# Editing an antibody against hydroxymyristoyl-ACP dehydratase

The target is hydroxymyristoyl-ACP dehydratase from Bacteroidia, or possibly one domain of it: MKQPLYEGESIKKLIPQRMPIMMVDTFYDATPEEGHTGLTVAEDNFFCREGHFIEPGLIEHIAQSASAFAGYNAIAEGKETPIGFIGEVKNFKMNFLPKAGDRILTEIKIQSVVMNITLLTAEAKVDGNVAASCTMKIFIKE

The starting antibody Fv, with its heavy chain (HC) and light chain (LC) each numbered sequentially: VH: EVQLQQSGAELVKPGASVKLSCTASGFTITFQYMHWVKQRPEQGLEWIGRILPGWDYTRYDPKFQGKATITADTSSNSAYLQVSSLTSEDTAVYYCARLPYQVGEKDYWGQGTSVTVSS VL: DIQMTQTTSSLSASLGDRVTISCRASQDIDEALNWYQQKPDGTVKLLIYYTDNLESGVPSRFSGSGSGTDYSLTISNLEQEDVATYFCQQQYNLPFTFGGGTKLEIK

In silico complex, binder last:
Amino acid sequence: MKQPLYEGESIKKLIPQRMPIMMVDTFYDATPEEGHTGLTVAEDNFFCREGHFIEPGLIEHIAQSASAFAGYNAIAEGKETPIGFIGEVKNFKMNFLPKAGDRILTEIKIQSVVMNITLLTAEAKVDGNVAASCTMKIFIKE
Amino acid sequence: EVQLQQSGAELVKPGASVKLSCTASGFTITFQYMHWVKQRPEQGLEWIGRILPGWDYTRYDPKFQGKATITADTSSNSAYLQVSSLTSEDTAVYYCARLPYQVGEKDYWGQGTSVTVSS
Amino acid sequence: DIQMTQTTSSLSASLGDRVTISCRASQDIDEALNWYQQKPDGTVKLLIYYTDNLESGVPSRFSGSGSGTDYSLTISNLEQEDVATYFCQQQYNLPFTFGGGTKLEIK
Repeated sequence: MKQPLYEGESIKKLIPQRMPIMMVDTFYDATPEEGHTGLTVAEDNFFCREGHFIEPGLIEHIAQSASAFAGYNAIAEGKETPIGFIGEVKNFKMNFLPKAGDRILTEIKIQSVVMNITLLTAEAKVDGNVAASCTMKIFIKE
Repeated sequence: EVQLQQSGAELVKPGASVKLSCTASGFTITFQYMHWVKQRPEQGLEWIGRILPGWDYTRYDPKFQGKATITADTSSNSAYLQVSSLTSEDTAVYYCARLPYQVGEKDYWGQGTSVTVSS
Repeated sequence: DIQMTQTTSSLSASLGDRVTISCRASQDIDEALNWYQQKPDGTVKLLIYYTDNLESGVPSRFSGSGSGTDYSLTISNLEQEDVATYFCQQQYNLPFTFGGGTKLEIK
């Protein structure tokens, strides 16, 4: 397993969210077009219901993973981290809910960037099995 | 006054290779995607590929894989396109361009380089 | 690869006319479509990005619309300087393909 580039307190350099709504705890490696993140689902996680990480938590995890990837790329290029918001989530498919204690590993792929609009695909896995996938359109503020 | 200045016209024989250059002024190419686009006589634009020079990260249209090679030199602020094994199908004007990417970034196109493949 | 089709290869209109240039994608491209202008001297520039966003410095007589697979560029109040070839391009998925172009001439 690859060593993370950011974890623990250092993940805060990549995302603006803080506890209790931090839904990314690790950032691994990246290329200009792919980023990899992680989250261990705590039993007391804000989006945990009856031992399961619910759909809004998966969407938030994917959004924060995209934010972490944007933050990493900005740092690597000596730029300010952009601020964005979800414009649209398309083709969301949830195969199962992660359980408390599960390790979610997520891949973000940038499909295209045109000005203030970023189109990405995401795939969140637990033990190699896809829990959720989607296409997400993000609008970047200046 | 952003400019993409391309190298001059080429007259080349079939089977040879040609290497075209594109030098940017008014911005640094290091963290900008630099694209190459082909236009055959009286035809449309055809995307060849792009490079992100600071990452040395290159993507191609599969049709140009093995035919075209895109490189860059950040110290000279230049991108390059090499076209190999030239045939008459390679006779075209080749553009370098910075296409729309990040907020606030305007597109810029080079003037084009004419390549004529003639026996 | 996503194929971009501009069925009309050339089009003639009069000064002051409204013209519409069509572009069809071989699959849904989620509005990730740009329009470029190529002047007769070969100069190329972006007009519209992401279907309907007007690039800075482009006259407001240019507009874009569309969704799914069908897109269009509209030029209102046609002027002599609008003599050019117009290309659509998708930026939904690599490779970022162009349409075949529509050459606009003034009668």

Every structure and outcome here comes from computation, not from measurement.

## Trial 1: LC Tyr50 and Gln91

With the starting design as the reference, isoleucine went in place of LC Tyr50 and leucine in place of LC Gln91. Both originals lay against target Val114. The tyrosine also touched Ile117, and the glutamine made a backbone hydrogen bond to Ser112.

The pair was predicted to impair binding severely, and no reliable pose emerged. Although the patch is hydrophobic, branched side chains may fit it poorly.

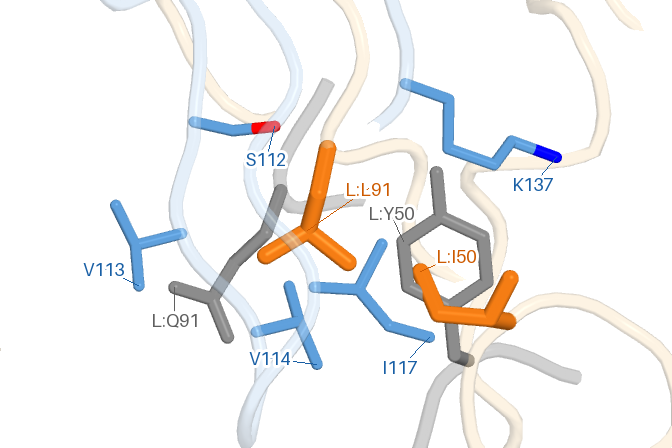
Isoleucine in place of LC Tyr50 and leucine in place of LC Gln91 near Ser112, Val114 and Ile117, with old side chains gray, new ones orange and target residues blue. In every panel, a dashed line is a polar contact in that particular model; the text goes by what most predictions agree on, which may be fewer bonds.

## Trial 2: HC Trp55

This trial put histidine in place of HC Trp55, which rested on target Pro32 and Ala76 and hydrogen-bonded to Glu77.

Histidine was predicted to improve binding, and this design became the reference. The smaller ring lost Ala76 but kept Pro32 and the bond to Glu77, while LC Asn93 gained contact with target Gln111. The antibody may have settled slightly differently, though the contacts offer no clear explanation.

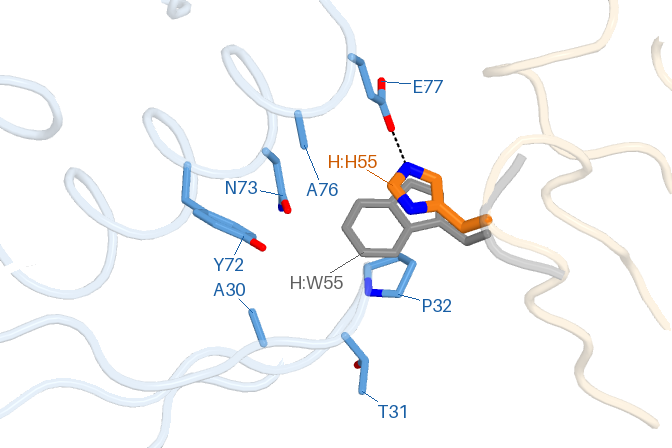
Histidine in place of HC Trp55, with target Pro32, Ala76 and Glu77.

## Trial 3: HC Phe31 and LC Tyr49

Leucine went in place of HC Phe31, which leaned on target Glu77, and lysine in place of LC Tyr49, a framework residue covering Val114 and Met115.

Together they were predicted to impair binding badly, leaving the pose uncertain. Putting a charge against two hydrophobic residues is a plausible cause, but the lysine was not tested alone.

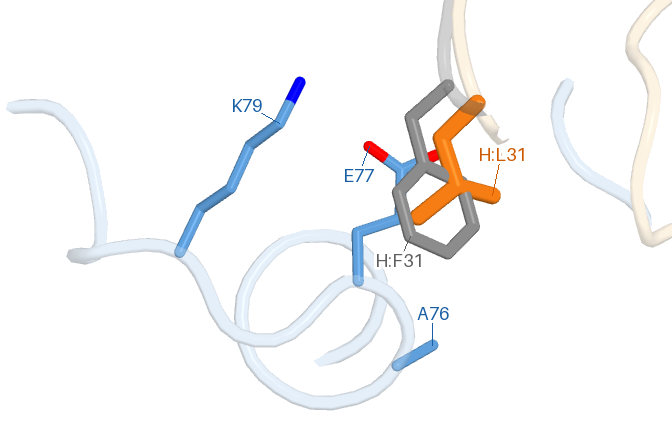
Leucine in place of HC Phe31, overlaid on the earlier design's pose near target Ala76, Glu77 and Lys79.

## Trial 4: HC Arg50 and LC Asn34

The edits were tyrosine in place of HC Arg50 and threonine in place of LC Asn34. The arginine formed a salt bridge with target Glu33, whereas the asparagine only grazed Val114.

The variant was predicted to impair binding sharply and could not be placed with confidence. Tyrosine cannot balance the glutamate's charge, which makes it the likelier cause.

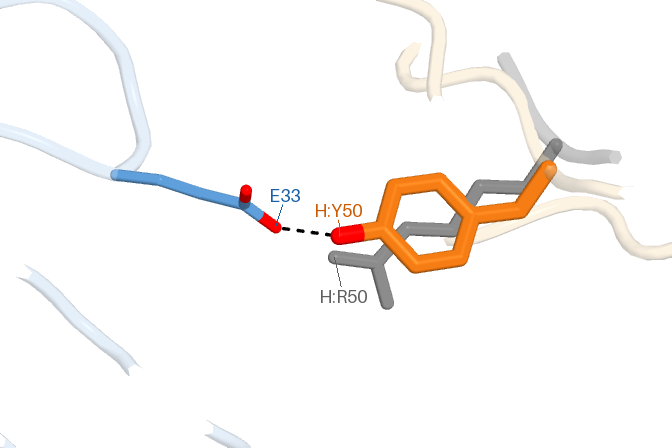
Tyrosine in place of HC Arg50, beside target Glu33.

## Trial 5: HC Leu52 and Val103

Here lysine stood in place of HC Leu52, which touched target Pro32, and proline in place of HC Val103, which met the loop residues Asn116 and Glu142.

These edits were predicted to improve binding, and both entered the reference. Lys52 formed a salt bridge with Glu77 on the target's helix, and HC His55 now packed against that glutamate too. Pro103 kept valine's contacts and added Met115. Charge pairing and a stiffer CDR-H3 loop could each have helped.

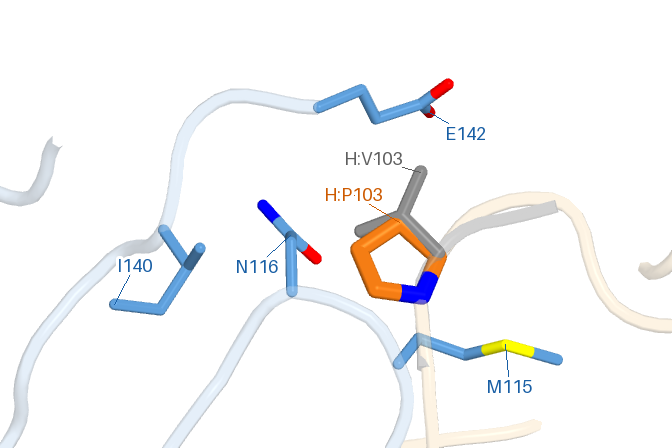
Proline in place of HC Val103, with target Met115, Asn116, Ile140 and Glu142.

## Trial 6: LC Tyr50

The only edit was leucine in place of LC Tyr50, whose contacts in the reference were target Val114, Ile117 and Lys137.

Leucine was predicted to impair binding, so tyrosine stayed. It retained the hydrophobic pair but missed Lys137, and HC Tyr101 lost its backbone hydrogen bond with target Met115. The site seems to reward the reach and flat face of an aromatic ring, consistent with trial 1.

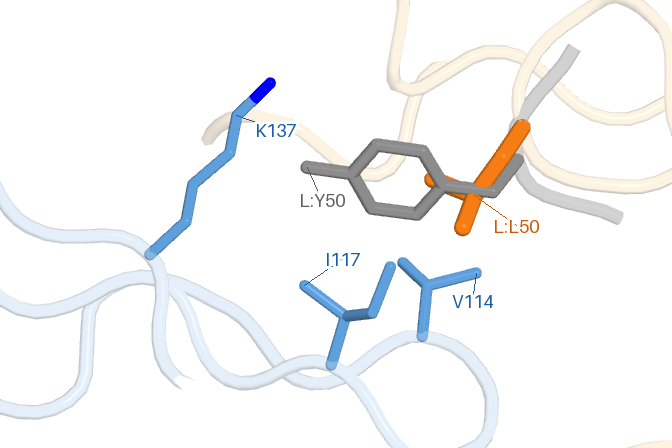
Leucine in place of LC Tyr50, with target Val114, Ile117 and Lys137.

## Trial 7: HC Lys52 and LC Asp52

Tyrosine was tried in place of HC Lys52, the salt-bridge partner of target Glu77, along with serine in place of LC Asp52, which had no consistent target contact.

The combination was predicted to impair binding greatly, and no dependable pose was found. Losing the charge pair is probably only part of the reason, since uncharged leucine had supported a pose here. The ring's bulk or the LC edit may also have mattered.

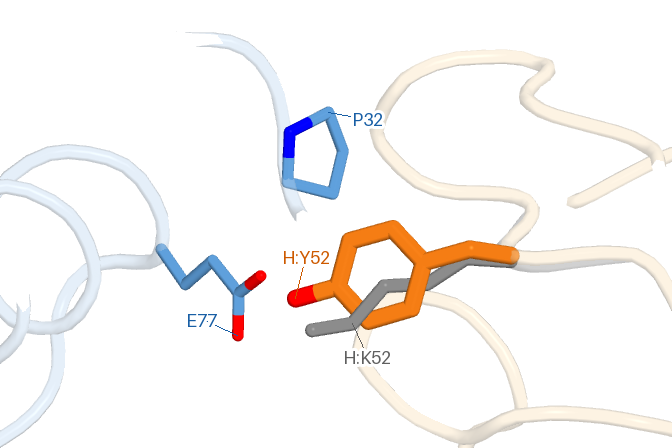
Tyrosine in place of HC Lys52, overlaid on the earlier design's pose near target Pro32 and Glu77.

## Trial 8: HC Phe31 and Arg59

This variant had leucine in place of HC Phe31, against target Glu77, and lysine in place of HC Arg59, which paired with Glu33.

Though chemically conservative, the edits were predicted to impair binding. Both kept their partners and HC Lys52 gained target Pro32, but HC His55 no longer packed against Glu77, nor LC Phe96 against Ser112. Small changes in shape may have shifted the fit. Leu31 allowed a pose here, casting more suspicion on trial 3's lysine.

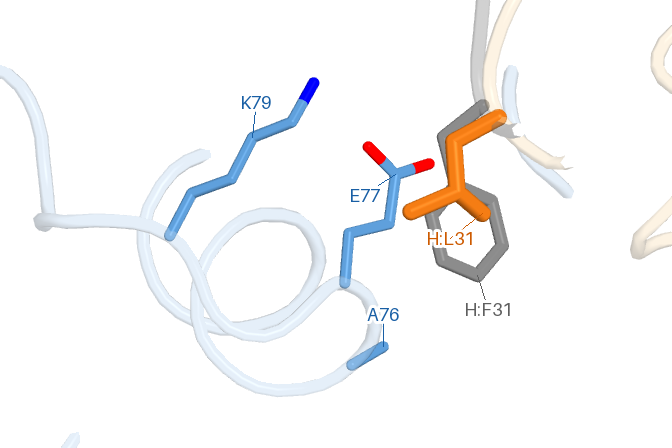
Leucine in place of HC Phe31, with target Ala76, Glu77 and Lys79.

## Trial 9: HC Glu105 and LC Asp30

Serine went in place of HC Glu105, which merely brushed target Met115, and glycine in place of LC Asp30. The aspartate formed salt bridges with target Lys90 and Lys137 but also sat near the like-charged Glu88.

This pair was predicted to impair binding. Ser105 remained peripheral, Gly30 hardly reached the lysines, and HC His55 lost its packing against Glu77. The salt bridges were probably worth more than any relief from repulsion.

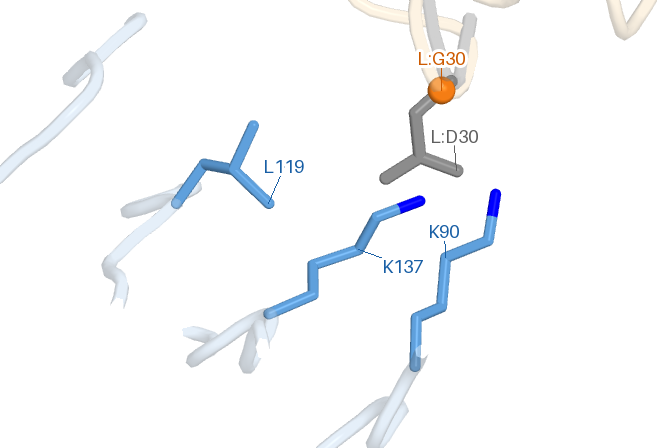
Glycine in place of LC Asp30, with target Lys90, Leu119 and Lys137.

## Trial 10: HC Arg59 and LC Tyr50

Tyrosine in place of HC Arg59, a partner of target Glu33, was combined with leucine in place of LC Tyr50, which contacted Val114, Ile117 and Lys137.

The edits were predicted to impair binding heavily, with no trustworthy pose. Leu50 alone had cost less in trial 6, so the tyrosine apparently added to the damage, perhaps by removing a salt bridge.

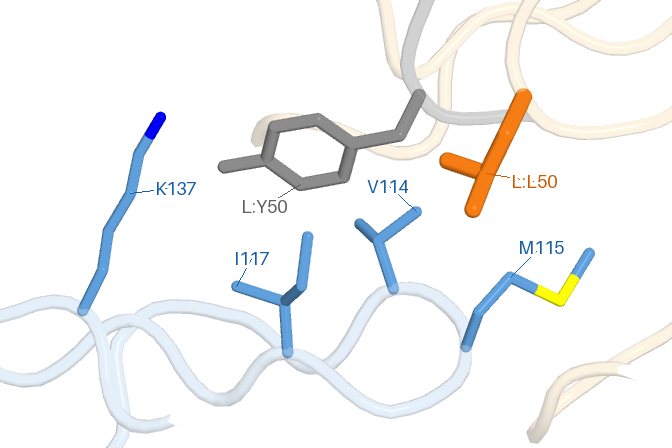
Leucine in place of LC Tyr50, with target Val114, Met115, Ile117 and Lys137.

## Trial 11: LC Tyr92 and Asn93

Phenylalanine went in place of LC Tyr92 and serine in place of LC Asn93. The tyrosine lay on target Leu119 and made a backbone hydrogen bond to Gln111, which the asparagine also touched.

Predicted binding was essentially unchanged, and the reference stood. All those contacts survived, suggesting that the tyrosine's hydroxyl contributes little and that a smaller polar neighbor suffices.

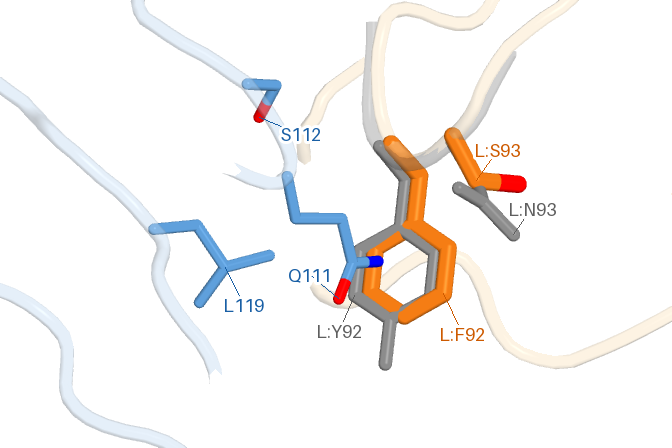
Phenylalanine in place of LC Tyr92 and serine in place of LC Asn93, with target Gln111, Ser112 and Leu119.

## Trial 12: HC Tyr101 and Glu105

The edits were arginine in place of HC Tyr101 and valine in place of HC Glu105. The tyrosine packed against target Val113 and shared a backbone hydrogen bond with Met115, which the glutamate only skimmed.

They were predicted to impair binding by a wide margin. Arg101 made just glancing contact with Val113, Met115 and Asn116, and Val105 stayed marginal. Adding a positive charge while removing a negative one may have unsettled the loop beside this largely hydrophobic stretch.

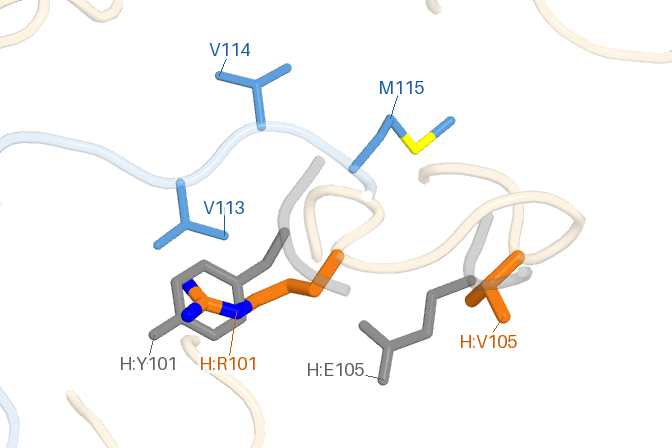
Arginine in place of HC Tyr101 and valine in place of HC Glu105, with target Val113, Val114 and Met115.

## Trial 13: HC Tyr57 and LC Asn93

Threonine went in place of HC Tyr57, which spanned target Thr31, Pro32 and Glu33, and tyrosine in place of LC Asn93, next to Gln111.

This exchange was predicted to impair binding substantially. Thr57 reached only Pro32, while Tyr93 still met Gln111. CDR-H3 lost contacts with Met115 and formed hydrogen bonds with Asn116 and Glu142 instead. Reduced coverage at position 57 or extra bulk at 93 could have displaced the antibody.

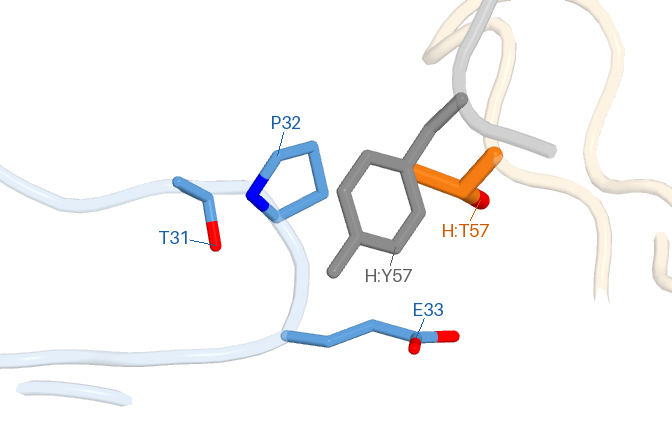
Threonine in place of HC Tyr57, with target Thr31, Pro32 and Glu33.

## Trial 14: HC Tyr101

The single edit was glutamine in place of HC Tyr101, the residue touching target Val113 and bonded to Met115's backbone.

Binding was predicted to stay about level, and the edit was not kept. Glutamine scarcely touched either residue, so tyrosine's contacts appear dispensable. Trial 12's decline therefore more likely came from arginine itself, Val105 or both.

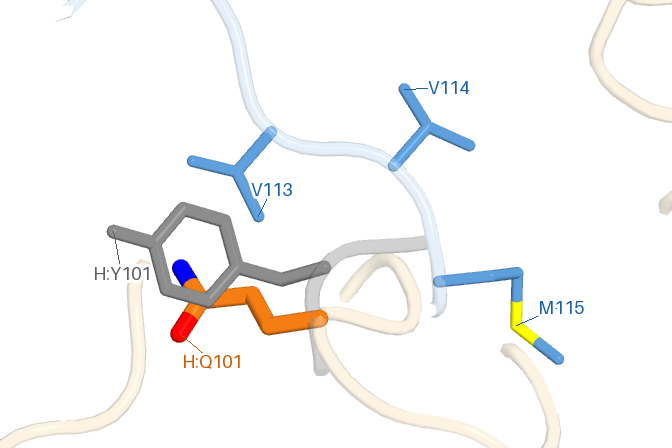
Glutamine in place of HC Tyr101, with target Val113, Val114 and Met115.

## Trial 15: HC Tyr33 and His55

Tryptophan went in place of both HC Tyr33 and HC His55. The tyrosine hydrogen-bonded to target Glu33, while the histidine touched Pro32 and hydrogen-bonded to Glu77.

The two tryptophans were predicted to improve binding and joined the reference. Trp33 traded the hydrogen bond for packing against Pro32 and Glu33. Trp55 kept the bond to Glu77 and covered Thr31, Pro32 and the helix residues Tyr72, Asn73 and Ala76. HC Lys52 also gained Pro32, while LC Asp30 lost packing against Lys90 but kept the salt bridge.

Broader burial may explain the gain. Since histidine had beaten tryptophan in trial 2, either the new neighbors suited Trp55 better or Trp33 supplied the benefit.

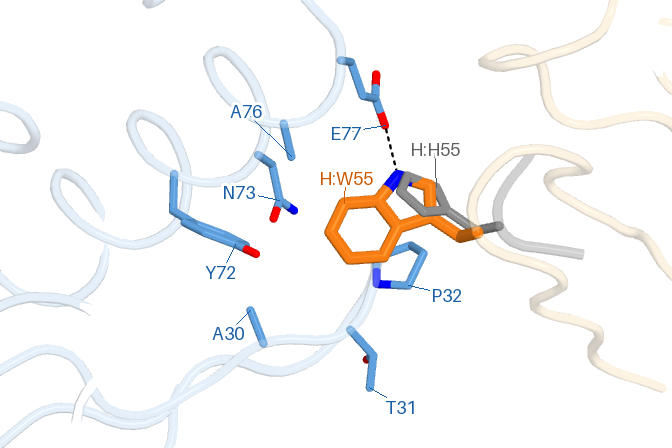
Tryptophan in place of HC His55, with target Thr31, Pro32, Tyr72, Asn73, Ala76 and Glu77.

## The resulting design

Trial 15 gave the best design, with a confidently modelled interface and much better predicted binding than the start. Its net changes were HC Trp33, Lys52 and Pro103.

Its sequence: VH: EVQLQQSGAELVKPGASVKLSCTASGFTITFQWMHWVKQRPEQGLEWIGRIKPGWDYTRYDPKFQGKATITADTSSNSAYLQVSSLTSEDTAVYYCARLPYQPGEKDYWGQGTSVTVSS VL: DIQMTQTTSSLSASLGDRVTISCRASQDIDEALNWYQQKPDGTVKLLIYYTDNLESGVPSRFSGSGSGTDYSLTISNLEQEDVATYFCQQQYNLPFTFGGGTKLEIK

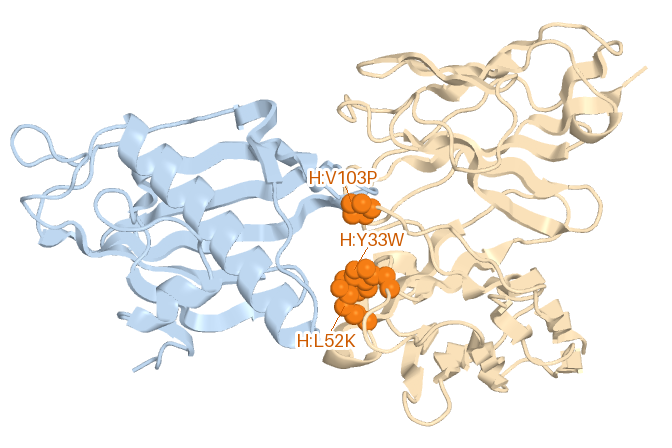
The whole complex, with the target pale blue, the antibody pale orange and side chains that differ from the start as orange spheres.

## What this target wants

The predictions favor complementary charges: arginines at HC 50 and 59 for target Glu33, lysine at HC 52 for Glu77, and aspartate at LC 30 for Lys90 and Lys137.

They also favor aromatic coverage. HC Trp33, Trp55 and Tyr57 surround target Pro32, HC Phe31 meets Glu77, and LC Tyr49 and Tyr50 cover Val114, Met115 and Ile117. Nearby, the favored design has compact proline at HC 103 and polar glutamine at LC 91. There is some latitude for glutamine at HC 101, and for phenylalanine with serine at LC 92 and 93.

The predictions argue against removing the salt bridges, shrinking the rings at LC 50 or HC 57, and placing positive charge at LC 49 or HC 101. Of those warnings, only the one for LC 50 rests on an edit tested alone.